# Nanobody mutations at the surface of a Vibrio UPF0033 protein

The target was a UPF0033 domain-containing protein from Vibrio, and the binder was a nanobody of 121 residues.

Target sequence, possibly one domain of the protein: MKPKIVDLRAQRCPMTLLLAKRHAVTLQCNQTMILYISDLSSKNDIEKFLSCKGFHVCTSEIDGDFSMQVTCLGQPT

Starting nanobody: QVQLQESGGGLVQAGGSLRLSCAASRSISTLSAMNWYRQPPGMQRELVATIYLGGLTYYADSVKGRFTISRDRARNTVYLQMNSLKPEDTGVYYCNAERAIPGTLGSEDYWGQGTQVTVSS

Backbone model:
């Protein structure tokens, strides 16, 4: 299934983290979403939060912005 | 507001290769993703491949291992390398750009006019 995009680069704290949380909880098993984030502080906060909640998070840099791949890990039965 | 122009289509024998190009009128860094779609004769348009800002790619199952999407940010151009072509790959190939609406799952989409690819047996 093609990963969906949520562009958070125009958002400000605390909305950036809140929206990341909101969209992450809608992910189904093995589904991936892509977050675009503009600032390092928000990127670090979101990474930390989602990793602690059991999502797989992989981040790359795009000209000073960030692209974060967030995958809901496979669920037991 | 974003103009897309495809090129590189043509007639090719089965097993051959083609490289499609899509030139964008604006920096592709301002877009959320670039896509290739195709419309086989008499059928609905279908997604072929996606490239995201961060470089992540996605492919339809029917083209995995044969097609490669890539980009050149300096030239604002996206490519589709099509190898091991089959007659069923015949169709009009469209470049599509997505601009995500901030904070939502919604997007604005921009379409090129398409380029014909014909694969003969």
């Amino acid at each position: 299934m093609k990963p969906k995009i949520v562009d958070l680069r125009a958002q400000r704290c605390p909305m950036t983290l809140l929206l990341a949380k909101r969209h992450a909880v809608t992910l189904q098993c093995n589904q991936t979403m892509i977050l675009y984030i503009s600032d390092l502080s928000s990127k670090n906060d979101i990474e930390k939060f989602l990793s602690c909640k059991g999502f797989h998070v992989c981040t790359s840099e795009i000209d000073g912005d960030f692209s974060m791949q967030v995958t809901c890990l496979g669920q037991p039965t | 507001q974003v103009q897309l122009q495809e090129s590189g289509g043509g007639l090719v024998q089965a097993g051959g290769s083609l490289r499609l190009s899509c030139a964008a009128s604006r920096s592709i860094s301002t877009l959320s993703a670039m896509n290739w779609y195709r419309q086989p004769p008499g059928m609905q348009r279908e997604l072929v491949a996606t490239i995201y800002l961060g470089g992540l790619t996605y492919y339809a199952d029917s083209v995995k291992g044969r097609f490669t999407i890539s980009r050149d940010r300096a030239r604002n151009t996206v490519y589709l390398q099509m190898n091991s072509l089959k007659p069923e790959d015949t169709g009009v190939y469209y470049c599509n750009a997505e601009r995500a609406i901030p904070g939502t799952l919604g997007s604005e989409d921009y379409w090129g006019q398409g380029t014909q690819v014909t694969v003969s047996s």

The site comprised the target's N-terminal segment (M1 to Q11), helical residues L19 and H23, strand residues I34, Y36, S60, I62, S67 and Q69, and D63 in a loop. Numbering runs sequentially along each chain and follows no antibody scheme.

All structures and binding outcomes here were computed, and none was measured. Each variant was made from, and compared with, the best design so far, called the template. Mutations always refer to the nanobody.

## CDR2 and the target's strands

The first variant carried L56->E in CDR2, where leucine had rested against target I34 and Q69. Predicted affinity was higher, and this became the template. The glutamate formed a hydrogen bond with target S67, suggesting that this partly polar patch suited a side chain able to accept one.

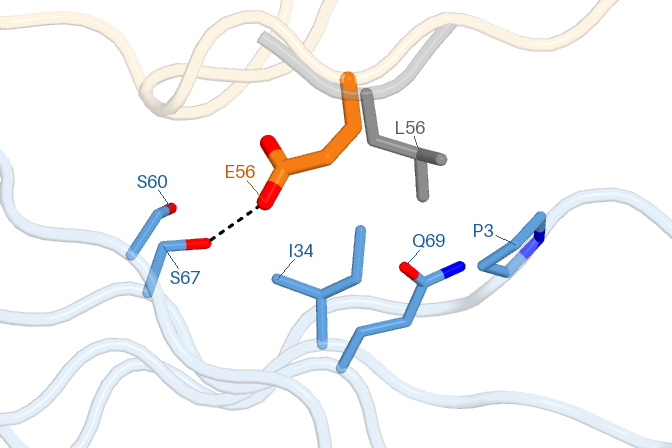
L56->E near target I34, S67 and Q69, with the old side chain in gray, the new one in orange and target residues in blue. Dashes in these pictures mark polar contacts in a single prediction; the text goes by what most predictions agree on, which may be fewer bonds.

The next combined L53->P, E56->L and G103->N. L53 had lain against target Y36 and I62, with a backbone hydrogen bond to Y36, while E56 had bonded to S67. In CDR3, the G103 backbone had bonded to target D7 and H23. Computed binding went down sharply. The pose shifted: P53 kept the Y36 bond but traded I62 for target R9, L56 moved to I5, and N103 bonded to Q11 instead. The nanobody's S32 and N35 also lost their original contacts, so the cost probably reflected a broad rearrangement, despite new bonds from CDR1.

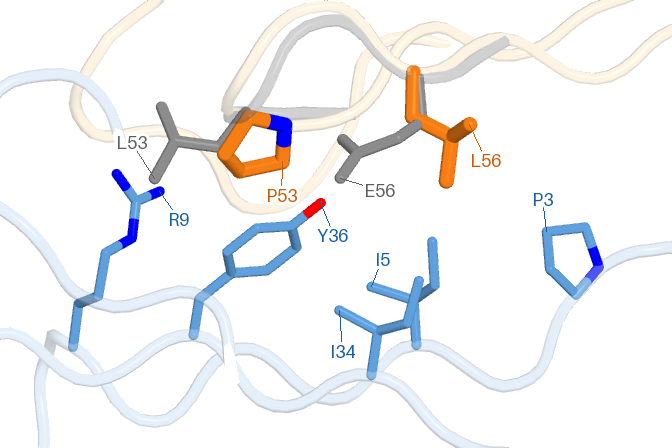
L53->P and E56->L near target I5, R9, I34 and Y36, with the old binder laid onto the new pose.

G54->N, A100->K and G103->N were then applied together. G54 had only grazed target S60, I62 and S67, and A100 had grazed I5 and D7, whereas G103 had made its backbone bonds to D7 and H23. The variant scored far below the template. No reliable pose emerged, so crowding by the larger side chains remained a conjecture.

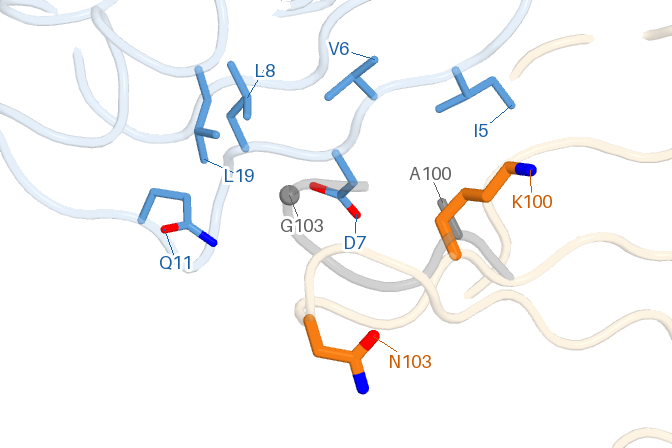
G103->N and A100->K near target I5, D7 and Q11, with the variant laid onto the earlier design's pose.

L53->I stood alone, replacing the leucine that met target Y36 and I62 with its isomer. Predicted binding was much weaker. Isoleucine still touched both residues, but the backbone bond to Y36 disappeared. Branching closer to the main chain may have disturbed the local fit, even though size and hydrophobicity were preserved.

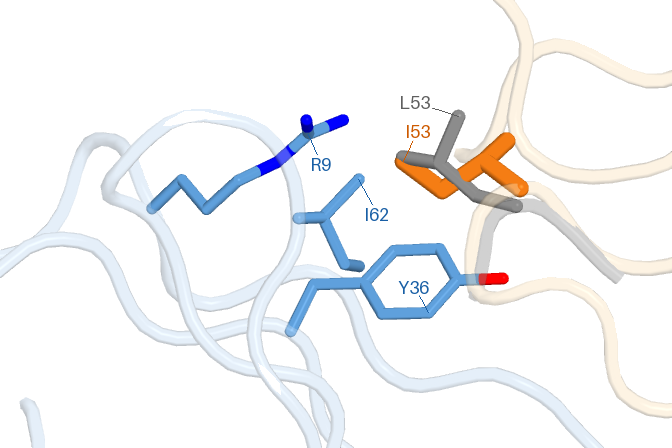
L53->I beside target R9, Y36 and I62.

## Around the target's N-terminal segment

Another variant joined Y52->N, G103->N and L105->S. Y52 had covered target K2, P3, I5 and I34 and hydrogen-bonded to the P3 backbone. G103 had bonded to D7 and H23, and L105 had nestled against K4, V6 and H23. The predicted effect was strongly negative. N52 reached only I34, S105 scarcely met the target, and the bond from E56 to target S67 vanished. N103 kept the backbone bonds and added contacts with Q11 and L19, which pointed to lost nonpolar surface at 52 and 105 as the likelier cause.

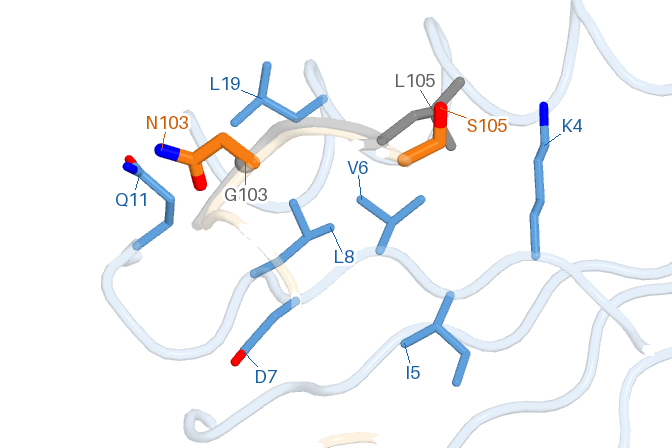
G103->N and L105->S near target K4, V6, D7, Q11 and L19.

T50->Y, Y52->F and Y58->W all lay in CDR2. T50 had touched target K2, Y58 had lain along M1, K2 and P3, and Y52 had spanned K2, P3, I5 and I34 while bonding to P3. Predicted affinity was far lower, and the complex could not be modelled with confidence. Added bulk around K2 and removal of the Y52 hydroxyl were both plausible causes.

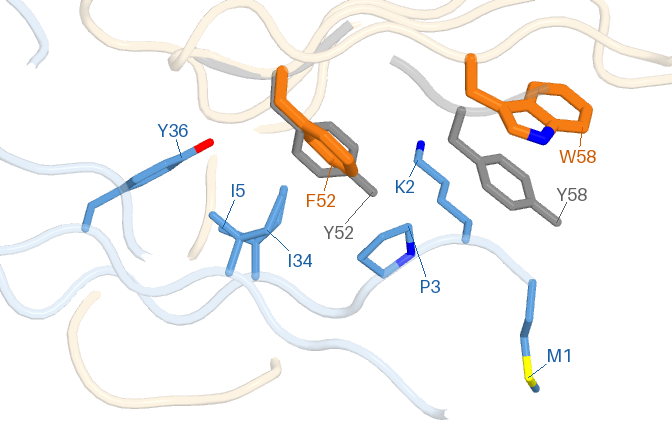
Y52->F and Y58->W near target M1, K2, P3 and I5.

Y58->F was accompanied by R99->K and G106->E in CDR3. Of the original residues, only Y58 had steadily touched the target, at M1, K2 and P3. Computed binding went up, and all three mutations were carried forward in the new template. F58 retained the same contacts, suggesting that the ring sufficed without a hydroxyl, while K99 and E106 made no lasting contact. The contacts did not explain the gain, and no single mutation could be credited.

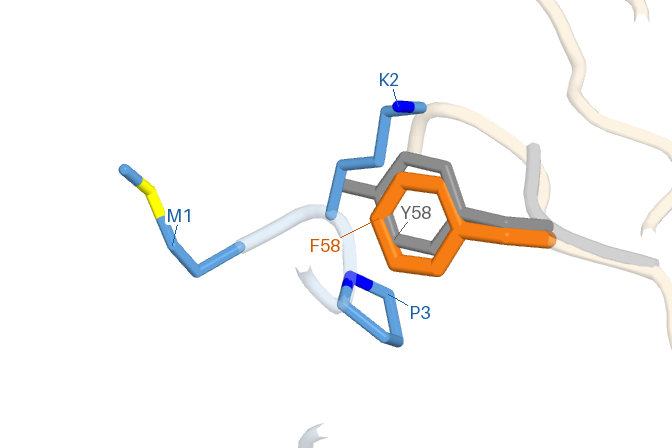
Y58->F against target M1, K2 and P3.

E108->D shortened an acidic CDR3 residue that had no steady partner on the target. Predicted binding was essentially unchanged, and the template was kept. The aspartate also stayed clear of the target, as might be expected of a conservative change outside the interface.

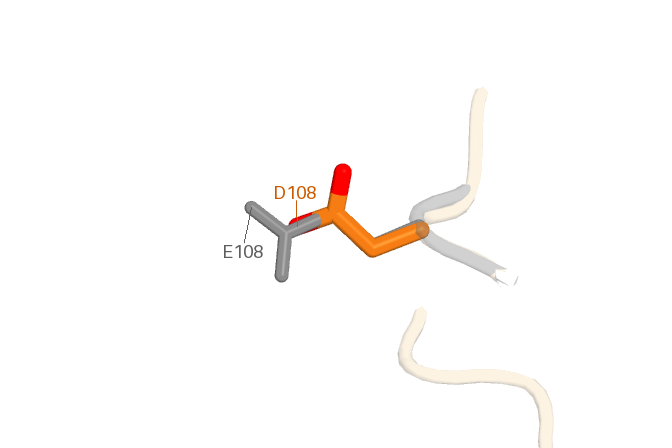
E108->D, with no target residue close enough to be drawn.

## Where CDR1 and CDR2 meet the target

S32->L, T50->W and G54->M enlarged three small residues. In CDR1, S32 had sat against target I5 with a backbone bond to Y36. T50 had touched K2, and G54 had skimmed S60, I62 and S67. This variant scored far below the template. In a shifted pose, W50 still met K2 and M54 engaged R9, Y36, I62 and D65, but L32 hardly reached I5. The nanobody's L53 lost both its Y36 bond and its I62 contact, so the extra bulk seemed to have displaced the existing fit.

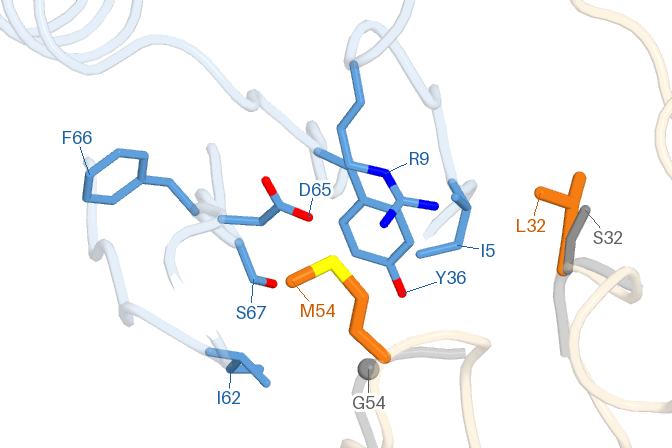
G54->M and S32->L near target I5, R9, Y36, I62 and D65, with the old binder laid onto the new pose.

S32->V, E56->D and F58->D followed. S32 had engaged target I5 and Y36, E56 had bonded to S67 and leaned on Q69, and F58 had covered M1 to P3. Predicted affinity was much lower. V32 touched I5, D7 and Y36 without the backbone bond, the shorter D56 bonded to Q69 instead of S67, and D58 left the target. The nanobody's L47 and T50 also lost target K2, and Y52 lost its bond to P3. Removing the ring at 58 may have loosened this whole corner.

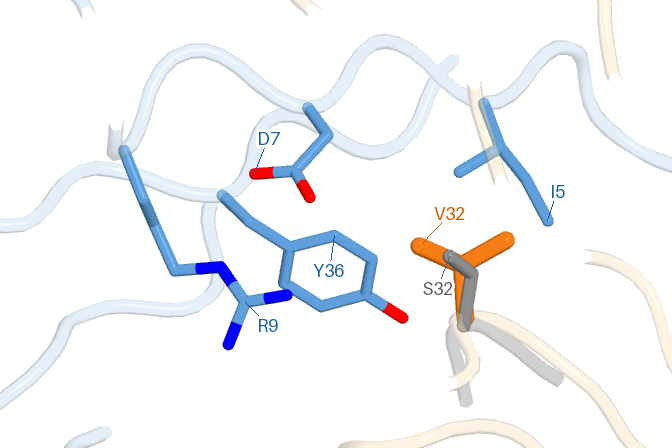
S32->V near target I5, D7, R9 and Y36.

The next set was N35->I, Y52->F and F58->Y. In this template N35 only brushed target K2, Y52 bonded to P3 and touched P3, I5 and I34, and F58 covered M1 to P3. Computed binding went down steeply, with no dependable pose. Since tyrosine at 58 had been accommodated earlier, suspicion fell more on the other two mutations.

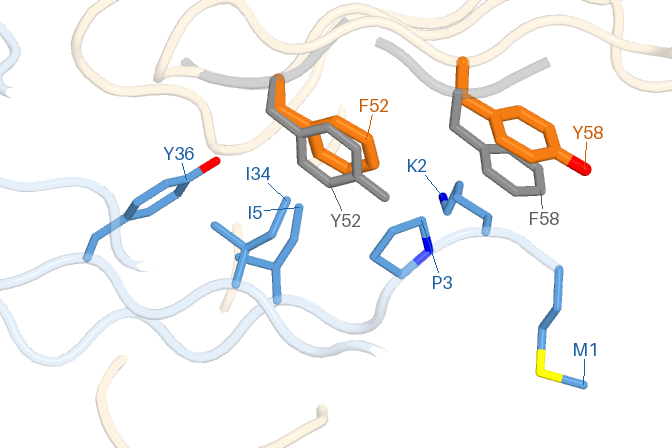
Y52->F and F58->Y near target M1, K2, P3, I5 and I34.

Y52->I, F58->V and E98->D replaced the two rings over target M1 to P3, I5 and I34, and shortened the CDR3 glutamate that formed a salt bridge with K2. The predicted effect was large and negative. No pose could be trusted, although all three smaller side chains might have fallen short of their partners.

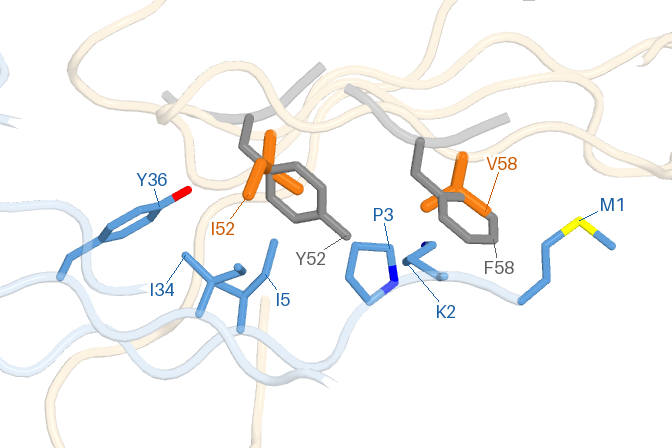
Y52->I and F58->V near target M1, K2, P3, I5 and I34.

## CDR3 and the loops beside it

G103->N was next made alone, at the glycine whose backbone bonded to target D7 and H23. Predicted affinity was about the same, and the template stayed. N103 preserved these bonds, added one to Q11 and lay against Q11 and L19, while the nanobody's L105 lost contact with H23. Gains and losses may have cancelled. This mutation alone was therefore unlikely to explain the earlier declines in variants containing it.

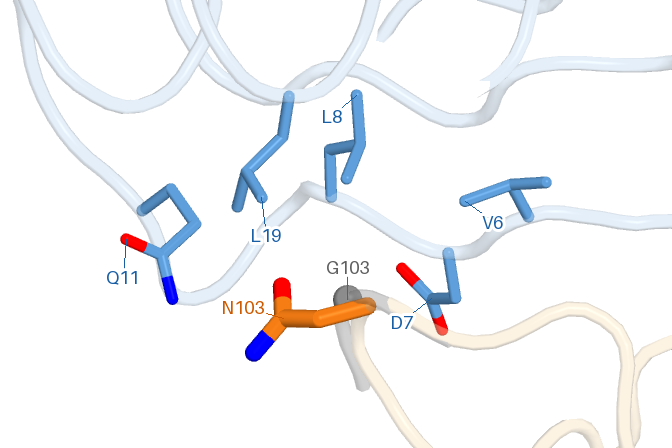
G103->N near target D7, Q11 and L19.

Y52->K, G54->H and P102->F were introduced together. Y52 had engaged target P3, I5 and I34, whereas G54 had only skirted S60, I62 and S67, and P102 had skirted D7, A10 and Q11. Predicted binding was far weaker, and the nanobody could not be placed reliably. Lysine was probably a poor substitute for a ring on a largely nonpolar patch near target K2, though either bulky addition could have contributed.

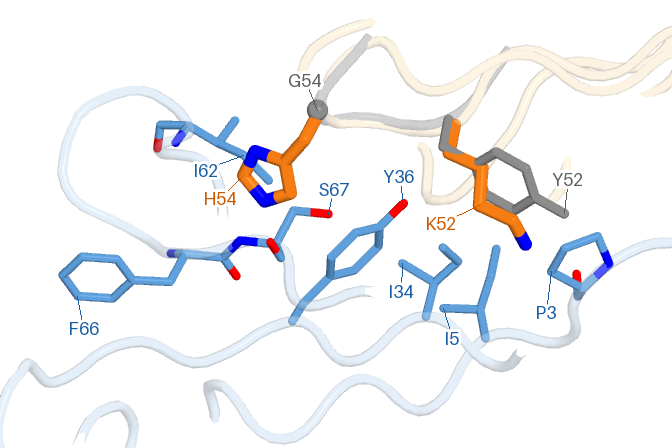
Y52->K and G54->H near target P3, I5, I34 and I62, with the variant laid onto the earlier design's pose.

S32->F changed only the serine that touched target I5 and bonded through its backbone to Y36. It scored far below the template. Phenylalanine made no steady contact, and the nanobody's E56 and L105 lost target Q69 and V6, respectively. New contacts from T30 and Y52 evidently did not compensate. Together with the leucine and valine variants, this suggested a tight space best suited to a small residue.

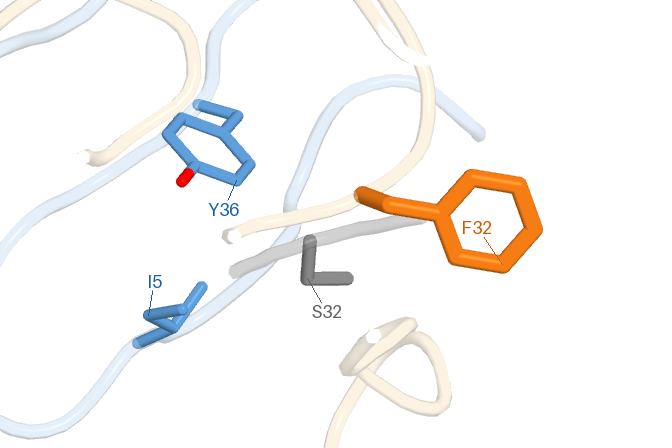
S32->F beside target I5 and Y36.

Another variant comprised F58->N, T104->S and L105->P. F58 had covered target M1 to P3, T104 had lightly met I5 to D7 and H23, and L105 had rested on K4, V6 and H23. Computed binding went down substantially. S104 remained marginal, P105 lost V6, and N58 disengaged. As with aspartate at 58, the nanobody's T50 lost target K2, Y52 lost its P3 bond, and the S67 bond gave way to one with Q69. The repetition suggested that the ring supported its neighbours.

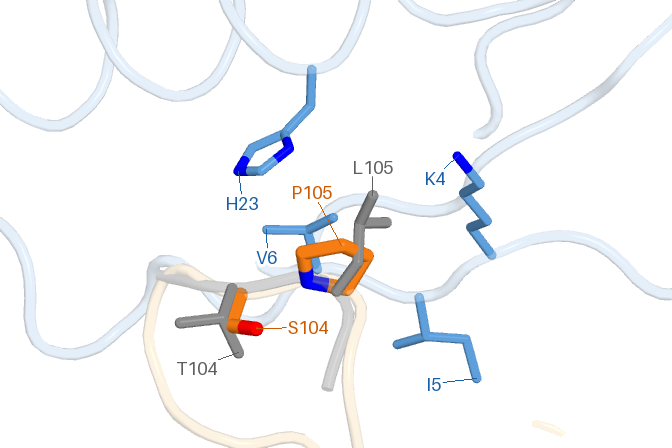
L105->P and T104->S near target K4, I5, V6 and H23.

L53->T, A100->Y and T104->A altered the leucine at target Y36 and I62, the alanine now resting on I5, and the threonine grazing I5 to D7 and H23. Predicted affinity was lower. T53 kept its Y36 bond but lost I62, and A104 had no steady contact. Y100 spread over V6, D7, L8 and H23, bonding to H23. Although other new bonds appeared, the backbone bonds from S32 to target Y36 and from G103 to target D7 were lost, perhaps outweighing the gains.

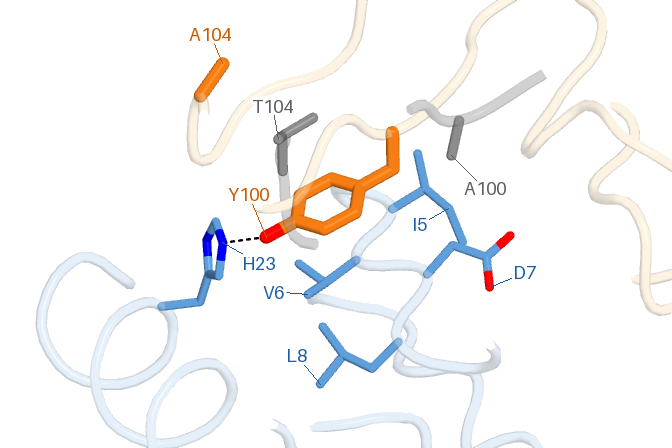
A100->Y and T104->A near target I5, V6, D7, L8 and H23.

Y52->F, L53->N and G103->T replaced residues whose hydrogen bonds had gone to target P3, to Y36, and to D7 and H23, respectively. The predicted effect was strongly negative. F52 kept the ring contacts without the P3 bond, N53 retained Y36 and bonded to R9 but lost I62, and T103 bonded to R22 instead of its former partners. The nanobody's L105 also left target K4 and V6. Losses in both loops probably contributed.

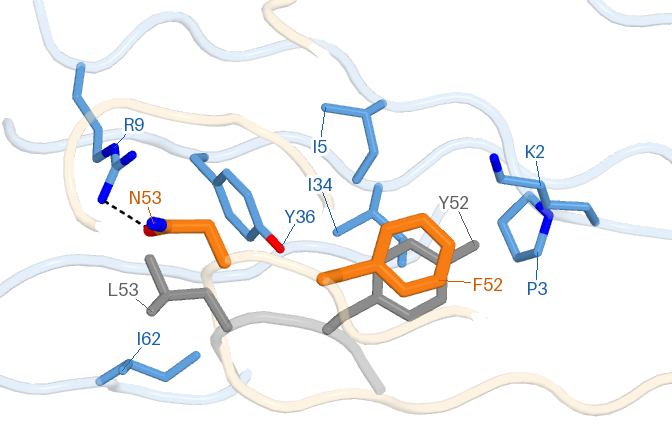
Y52->F and L53->N near target P3, I5, R9, Y36 and I62.

## The interface as a whole

The best design carried L56->E, Y58->F, R99->K and G106->E. Its predicted binding was stronger than that of the starting nanobody, and its interface was modelled with confidence.

Final nanobody: QVQLQESGGGLVQAGGSLRLSCAASRSISTLSAMNWYRQPPGMQRELVATIYLGGETFYADSVKGRFTISRDRARNTVYLQMNSLKPEDTGVYYCNAEKAIPGTLESEDYWGQGTQVTVSS

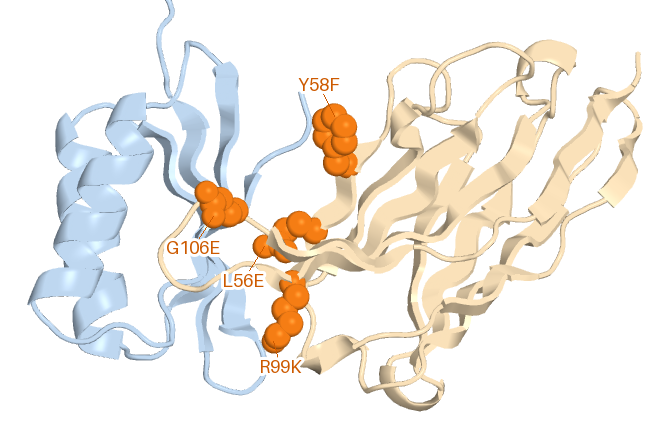
The whole final complex, with the target in pale blue, the binder in pale orange and side chains that differ from the start as orange spheres.

The predictions favored covering the target's N-terminal segment with aromatic and aliphatic side chains: Y52 over target P3, I5 and I34, with a hydrogen bond to the P3 backbone, F58 over M1 to P3, and L105 against K4, V6 and H23. Replacements at 52 and 105 always came with other mutations, so their individual importance remained an inference. Single mutations gave firmer support to leucine at 53 against target Y36 and I62, a small serine at 32 beside I5, and glutamate at 56 reaching S67. Salt bridges from the nanobody's E98 to target K2 and from its R73 to target D63 persisted in the best design, and either glycine or asparagine at 103 preserved the backbone bonds to target D7 and H23.

The predictions argued against bulk at 32, even a conservative change at 53, and loss of the ring at 52 or 58. More tentatively, they disfavored removing the Y52 hydroxyl or enlarging positions 50, 54 and 100. Added contacts generally brought no predicted benefit when they came at the expense of the existing backbone hydrogen bonds.